# Swap by swap: a nanobody against a SapC family protein

The target was a SapC family protein from Pseudomonadota.

Target sequence: MTEMLFYQRVIPLDSNAHRNLRIKPESGFGFAAKTNSVPLVSVEFAEAAKEYPIIFVKGSDDAFMPVALTGLRENENLFVDAAGKWQANYVPAFVRRYPFVTSVAAEKQLMVCVDEVADCLKRPDGMALFVNGKPSPYLAQALALLQEYQNHIPATQELSNRLAQFGLLMQTNIEAKMATGGNFGLVGGYIVDEKRLRALNKVKALQLFNSGLLALIYAHLISLGNFQKLLDRLAMREAG

Starting nanobody: EVQLVESGGGLVQAGGSLRLSCVASGIGGLRYVMAWYRQPPGNERDWVATIVKGKTIYADSVKGRFTVSRDNAKNTLYLQMNSLEPEDTATYYCWDGDRPIWGQGTLVTVSS

Here is the predicted structure of the unmutated complex.
């Protein structure tokens, strides 16, 4: 795993070494307070599009990946309040999986890992991760989230690769002006050019329709209306 | 701000039944991973049941006696408890695993 938002000291999760480890996941989302975007997998688009602008960015390997915008400035998350509460109905899976993550070990084997310094693990009154050497019901559900997230990575990469192959992504600068006169902008974001989408020949258009990618593309396009909601959140934060 | 509010607890004789409700107040209602936990007097909070995507999973101690269900139109999670035993005495908590948050709890006392 090359992009490690939030994570500081990631070690393999072990039923013996971590037999007494406890977690209080309701301790909040302070770990994400300085992140202005989070990766999404394609299965999340329908829910995320209701509350977040979904855009594409180039990752560390120059491949495109979709992200939910959570802030308009560096080190800003407009969904995490001062108490660490996430102010939306849907929390992206990339955020919900913390402090756990899958990492590729030697021989391409996936390992479940944990951020050992996570604040939610410093809570002795939390839920046990292990009971009698086996995952607790809480941990079992956390592991199921990791597996489901991992299972949707290939479809997410297929969406991004197909958008690039068909020349559908255009770079955009997202700019806003505050009533106080400040300018805010995001550079390096990409969105689907709807004119190019509608101009695709019938073979390519049918490929997008039959593969289910077209639904994701329009969820992304519809999500862009949420940019105004981000601006409203920023204005409220500046007022207070 | 979403809150989970449990109700339906009370005193019941062994062999009896109770139905607990957990109403999600606020925007968004019930999320996808919902569960019930219980805390017997003087003990740690124990898992009871989980419902996710229509799949239900139960602790061995309640399997066959308890049924978890949800009504998304009413934003309500239910726990139907049948054939109650004194060892079912506990404060029952609703858990939203996606937010995550706990409810305030509702006390169930099963008398012999």
């Amino acid at each position: 795993m090359t992009e490690m938002l939030f994570y500081q000291r990631v070690i393999p999760l072990d039923s013996n070494a971590h037999r007494n480890l406890r977690i209080k996941p309701e301790s909040g989302f302070g770990f994400a307070a300085k992140t202005n975007s989070v990766p999404l997998v394609s299965v999340e688009f329908a829910e995320a599009a209701k509350e977040y602008p979904i855009i594409f960015v180039k990752g560390s390997d120059d491949a495109f990946m979709p992200v939910a915008l959570t802030g308009l400035r560096e080190n800003e998350n407009l969904f995490v309040d001062a108490a660490g509460k996430w102010q939306a109905n849907y929390v992206p899976a990339f955020v919900r999986r913390y402090p756990f993550v899958t990492s590729v070990a030697a021989e391409k084997q996936l390992m479940v890992c944990v951020d050992e310094v996570a604040d939610c693990l410093k809570r002795p009154d939390g839920m046990a991760l292990f009971v009698n050497g086996k995952p607790s019901p809480y941990l079992a559900q956390a592991l199921a989230l990791l597996q489901e997230y991992q299972n949707h990575i290939p479809a997410t990469q297929e969406l991004s690769n197909r958008l690039a192959q068909f020349g559908l992504l255009m770079q955009t600068n997202i700019e806003a002006k505050m009533a106080t006169g400040g300018n805010f902008g995001l550079v390096g974001g990409y969105i689907v050019d709807e004119k190019r989408l509608r101009a695709l020949n019938k073979v390519k258009a049918l490929q997008l329709f039959n593969s289910g990618l077209l639904a994701l593309i329009y969820a992304h396009l519809i999500s862009l209306g949420n940019f105004q909601k981000l601006l409203d959140r920023l204005a409220m934060r500046e007022a207070g | 701000e979403v809150q989970l509010v449990e109700s339906g607890g009370g005193l019941v004789q062994a062999g009896g039944s109770l139905r607990l409700s957990c109403v999600a107040s606020g925007i968004g209602g019930l999320r996808y991973v919902m569960a019930w936990y219980r805390q017997p007097p003087g003990n740690e909070r124990d898992w009871v049941a989980t419902i996710v995507k229509g799949k239900t999973i139960y602790a061995d101690s309640v399997k066959g006696r308890f049924t978890v269900s949800r009504d998304n139109a009413k934003n309500t999670l239910y726990l139907q408890m049948n054939s109650l035993e004194p060892e079912d005495t506990a404060t029952y908590y609703c858990w939203d695993g996606d937010r995550p948050i706990w409810g305030q709890g509702t006390l169930v006392t099963v008398s012999s």

Every structure and verdict on binding here was computed, not measured.

## 1. K53L/P100L

Binder K53 in CDR2 (numbered sequentially, not by an antibody scheme) formed a salt bridge with target E148, while P100 in CDR3 rested on target P25 and F29. Here's what K53L/P100L did to this binder: it sharply lowered predicted affinity.

L53 lay against target V43 and E148, and L100 against target G28 and F29. The nanobody shifted and its R31 lost a salt bridge to target E47, so the damage may have come from repositioning, through either swap.

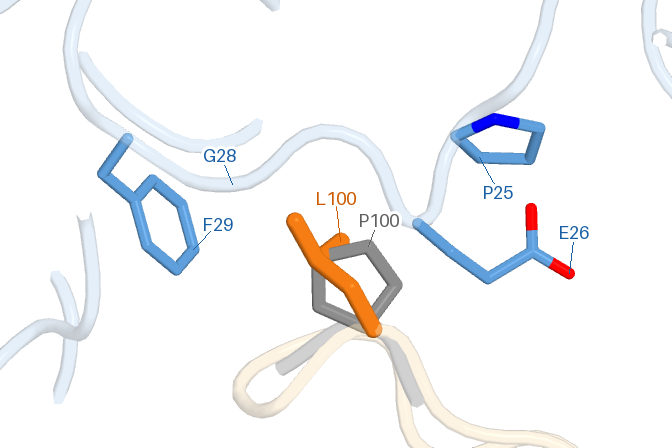
P100L, with the old side chain gray, the new one orange, and target P25, E26, G28 and F29 blue. In every panel, a dashed line is a polar contact in that particular model; the text counts only contacts that most of the models share.

## 2. R31V/Y32N

Both CDR1 residues held target E47, R31 through a salt bridge and Y32 through a hydrogen bond and packing. Honestly, the R31V/Y32N mutant looked like a big step backward in the prediction.

No reliable binding pose emerged. Removing both partners of that carboxylate, plus an aromatic ring, may have been too much at once.

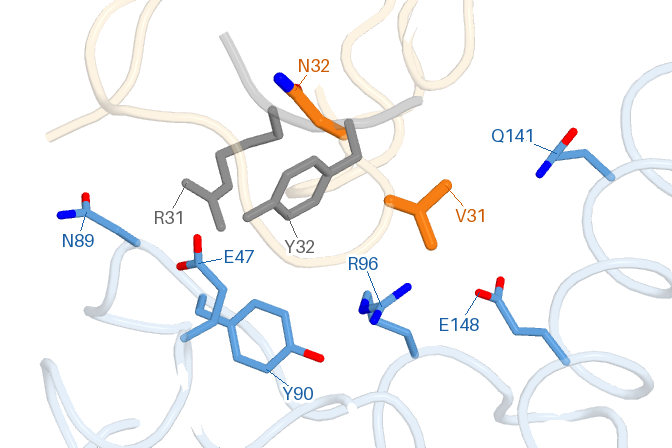
R31V/Y32N laid onto the earlier pose, with target E47, N89, Y90, R96, Q141 and E148.

## 3. G28I/P100Y

G28 in CDR1 grazed target N89, and binder P100 sat on target P25 and F29. G28I/P100Y was likely a major setback, as modelled.

The nanobody could not be placed confidently. Isoleucine might have restricted a loop that relied on glycine's flexibility, or the rigid tyrosine ring might have fitted poorly.

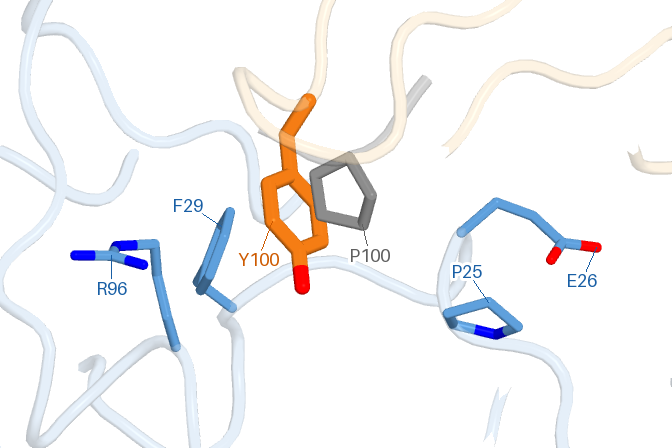
P100Y beside target P25, E26, F29 and R96.

## 4. V33W/P100M

V33 in CDR1 touched target Q141, and binder P100 met target P25 and F29. The V33W/P100M change seemed to help predicted binding, and this became the running best.

W33 spread across target Y138, Q141 and A142, while M100 kept proline's partners and reached target R96. Binder V52 picked up target Q141, and binder W95 traded target M127 for Y138. A broad indole and a flexible methionine plausibly filled the interface better, though their contributions could not be separated.

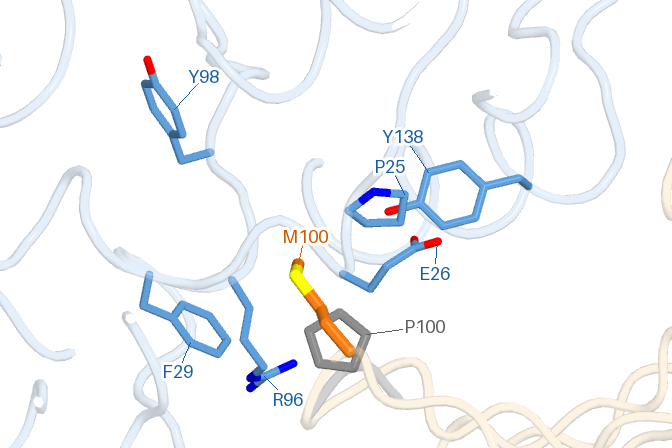
P100M among target P25, E26, F29, R96, Y98 and Y138.

## 5. W33L/R99Y

The binder's new W33 covered target Y138, Q141 and A142, whereas R99 in CDR3 only brushed target F29 and N89. Modelling W33L/R99Y against the target placed it far below the running best.

There was no trustworthy pose to inspect. Leucine probably covered less of the target helix than tryptophan, but losing the arginine could also have mattered.

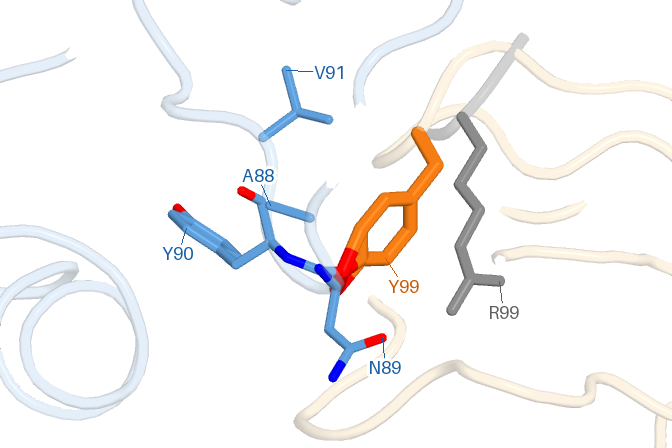
R99Y near target A88, N89, Y90 and V91.

## 6. R31S/D98S

Binder R31 and D98, the latter in CDR3, formed salt bridges with target E47 and R96, respectively. Predicted binding to the target, given R31S/D98S, dropped steeply.

The pose became uncertain. Serine is short and neutral, so neither charge pair could survive, though the two losses need not have been equally costly.

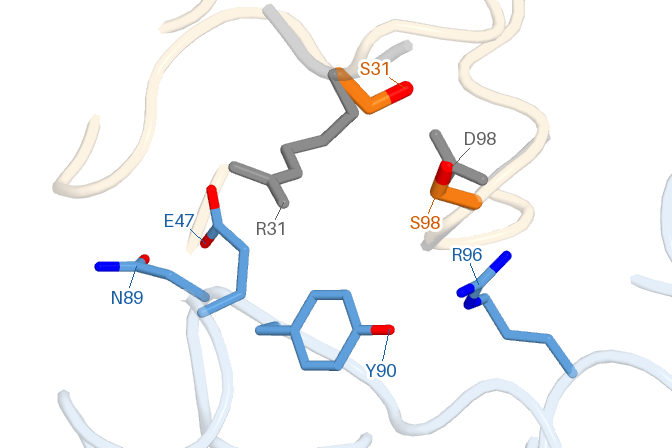
R31S/D98S laid onto the earlier pose, with target E47, N89, Y90 and R96.

## 7. Y32F/D98E

Binder Y32 hydrogen-bonded to target E47, and binder D98 paired with target R96. Here's what Y32F/D98E did: it cut expected affinity severely.

Conservative as both swaps were, no dependable pose resulted. Phenylalanine lacks only the hydroxyl and glutamate adds only a methylene, which suggested that at least one site was sensitive to fine geometry.

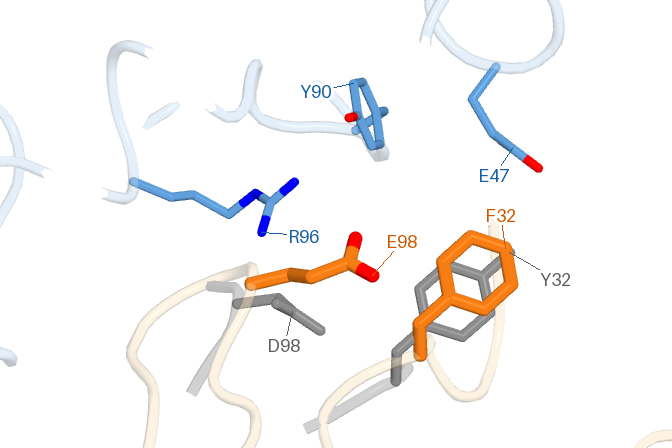
Y32F/D98E with target E47, Y90 and R96.

## 8. G26P/V52I

G26 in CDR1 had no consistent target contact, and V52 in CDR2 leaned on target Q141. Honestly, the G26P/V52I mutant looked like an improvement in the model, and both swaps joined the running best.

Neither new residue touched the target steadily, but hydrogen bonds appeared from binder R31 to the target N89 backbone and from binder W33 and T50 to target Q141. The benefit was perhaps indirect, with proline stiffening CDR1 or isoleucine nudging its neighbours.

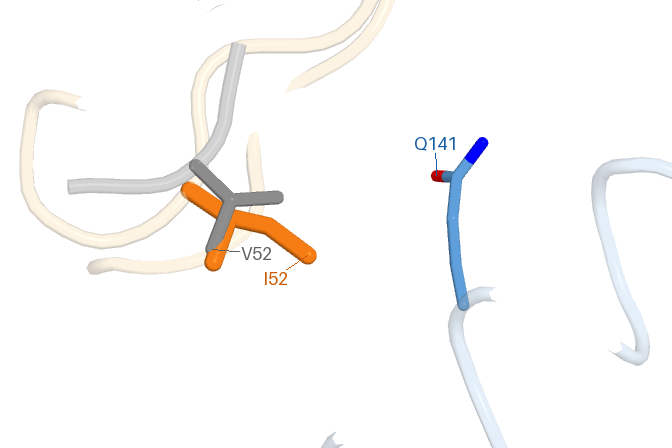
V52I beside target Q141.

## 9. I27G/D98Y

I27 in CDR1 skimmed target N89, while binder D98 both packed against and charge-paired with target R96. I27G/D98Y was likely a serious setback for computed binding.

No convincing complex came out. Tyrosine put neutral bulk where a small acid had met arginine, and glycine may have loosened CDR1; either could have been responsible.

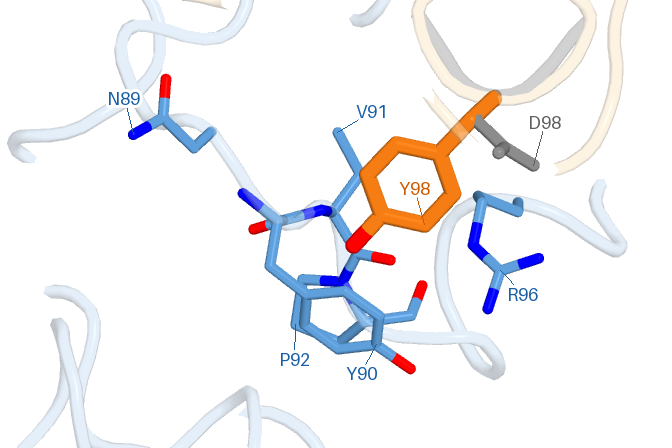
D98Y laid onto the earlier pose, with target N89, Y90, V91, P92 and R96.

## 10. Y32M/T50D

Binder Y32 hydrogen-bonded to target E47, and T50 in CDR2 packed against and hydrogen-bonded to target Q141. The Y32M/T50D change seemed to hurt predicted binding badly.

M32 found no steady partner, and D50 touched target Q141 without the hydrogen bond. Binder I52 reached that glutamine, but binder W33 lost its bond to it and its contact with target A142. The weakened polar network was a plausible cause.

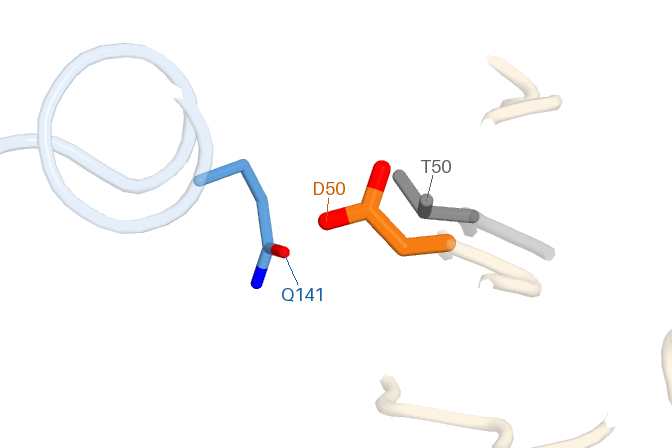
T50D beside target Q141.

## 11. I27K/D98L

Binder I27 lay just within reach of target N89, and binder D98 held its salt bridge to target R96. The calculation put I27K/D98L far below the running best.

The binding mode was unresolved. Leucine resembles aspartate in shape but cannot complement arginine's charge, making it my suspect, although the lysine was not ruled out.

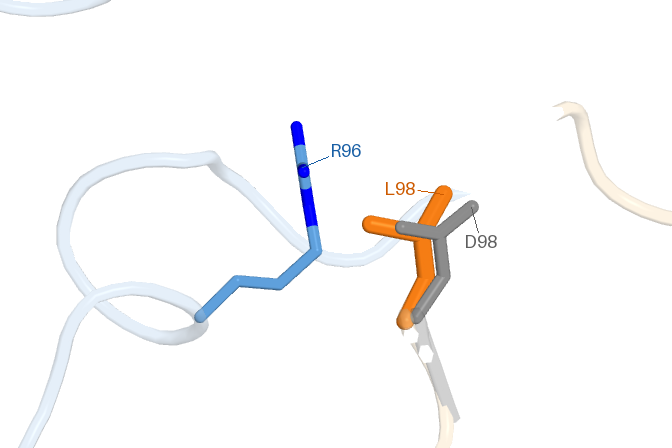
D98L laid onto the earlier pose, with target R96.

## 12. G28P/D98E

Binder G28 made glancing contact with target N89, and binder D98 was paired with target R96. Modelled binding, given G28P/D98E, fell a long way.

P28 settled against target N89, and E98 touched target Y90 and R96 without a salt bridge. Binder Y32 switched its hydrogen bond from target E47 to R96, and binder R31 let go of the target N89 backbone. The longer acid apparently misplaced its charge, though proline may also have distorted CDR1.

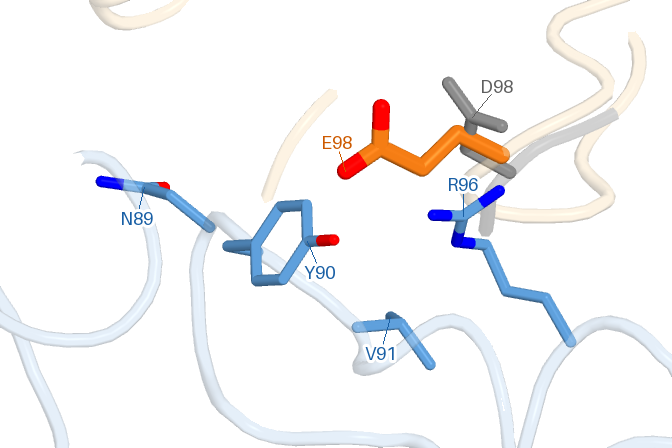
D98E with target N89, Y90, V91 and R96.

## 13. T50P/I101L

Binder T50 hydrogen-bonded to target Q141, and I101 in CDR3 scarcely reached target K85. Here's what T50P/I101L did to this binder: it greatly reduced predicted affinity.

P50 met target P137, L101 made no lasting contact, and the pose moved. Despite some new contacts, binder W33 left target Y138, and binder R31 and Y32 lost hydrogen bonds. Proline, lacking both a hydroxyl and a backbone NH, possibly disturbed the strand facing the target helix.

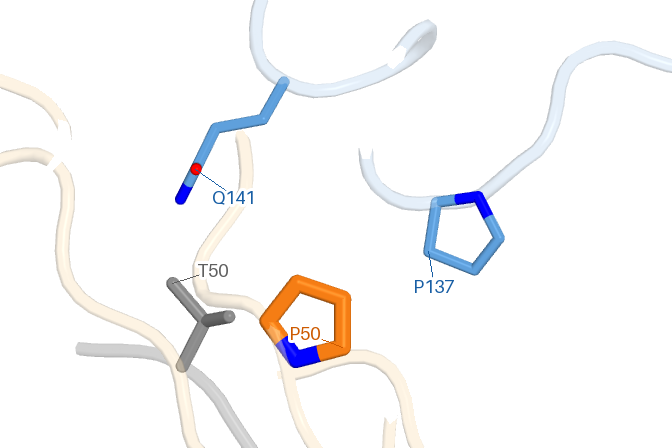
T50P beside target P137 and Q141.

## 14. R31L/K53G

Binder R31 had a salt bridge to target E47 and a hydrogen bond to the target N89 backbone; binder K53 paired with target E148. Honestly, the R31L/K53G mutant looked like an improvement in predicted binding, and it became the running best.

Neither replacement engaged the target consistently. Binder Y32 gave up target E47 and settled on L145, while binder L30 and I52 gained target Y90 and Q141, respectively. Binder D98 lost packing with target R96 but kept the salt bridge. Better packing by the neighbours may have outweighed the two lost salt bridges, which often contribute little when exposed to water.

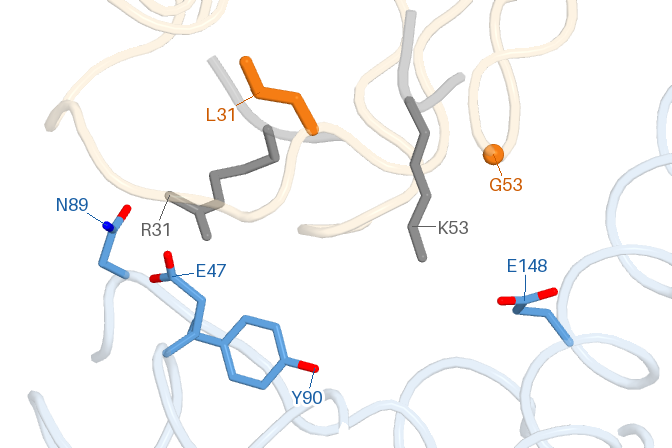
R31L/K53G with target E47, N89, Y90 and E148.

## What this target wants

Design 14 was the overall best, carrying G26P/R31L/V33W/V52I/K53G/P100M. It had a confidently modelled interface and was predicted to bind far better than the start.

Final sequence: EVQLVESGGGLVQAGGSLRLSCVASPIGGLLYWMAWYRQPPGNERDWVATIIGGKTIYADSVKGRFTVSRDNAKNTLYLQMNSLEPEDTATYYCWDGDRMIWGQGTLVTVSS

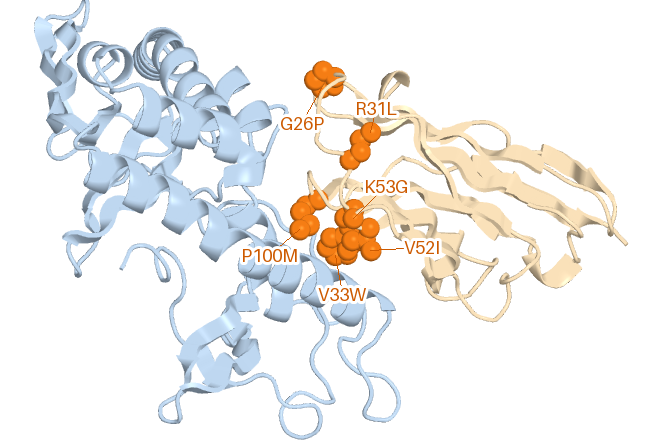
The final complex, with the target pale blue, the binder pale orange and side chains that differ from the start as orange spheres.

The predictions favored broad coverage of the target helix around Q141. That meant a large aromatic at binder position 33, spanning target Y138, Q141, A142 and L145, and a small hydrogen-bonding threonine at binder position 50. Binder I52 and I57 also packed around that glutamine, and binder Y32 lay on target L145 and E148.

In CDR3 they favored a short acid at 98 for target R96 and a flexible hydrophobe at 100 against target F29 and R96. Binder P26, G28 and R99 engaged target N89, while framework aromatics Y37, W47 and W102 met target M127, P137 and E26, respectively.

The predictions disfavored replacing binder D98, even with glutamate, or G28, Y32, W33 or T50, although all swaps came in pairs and none was tested alone. The salt bridges to target E47 and E148 appeared dispensable when neighbouring packing improved.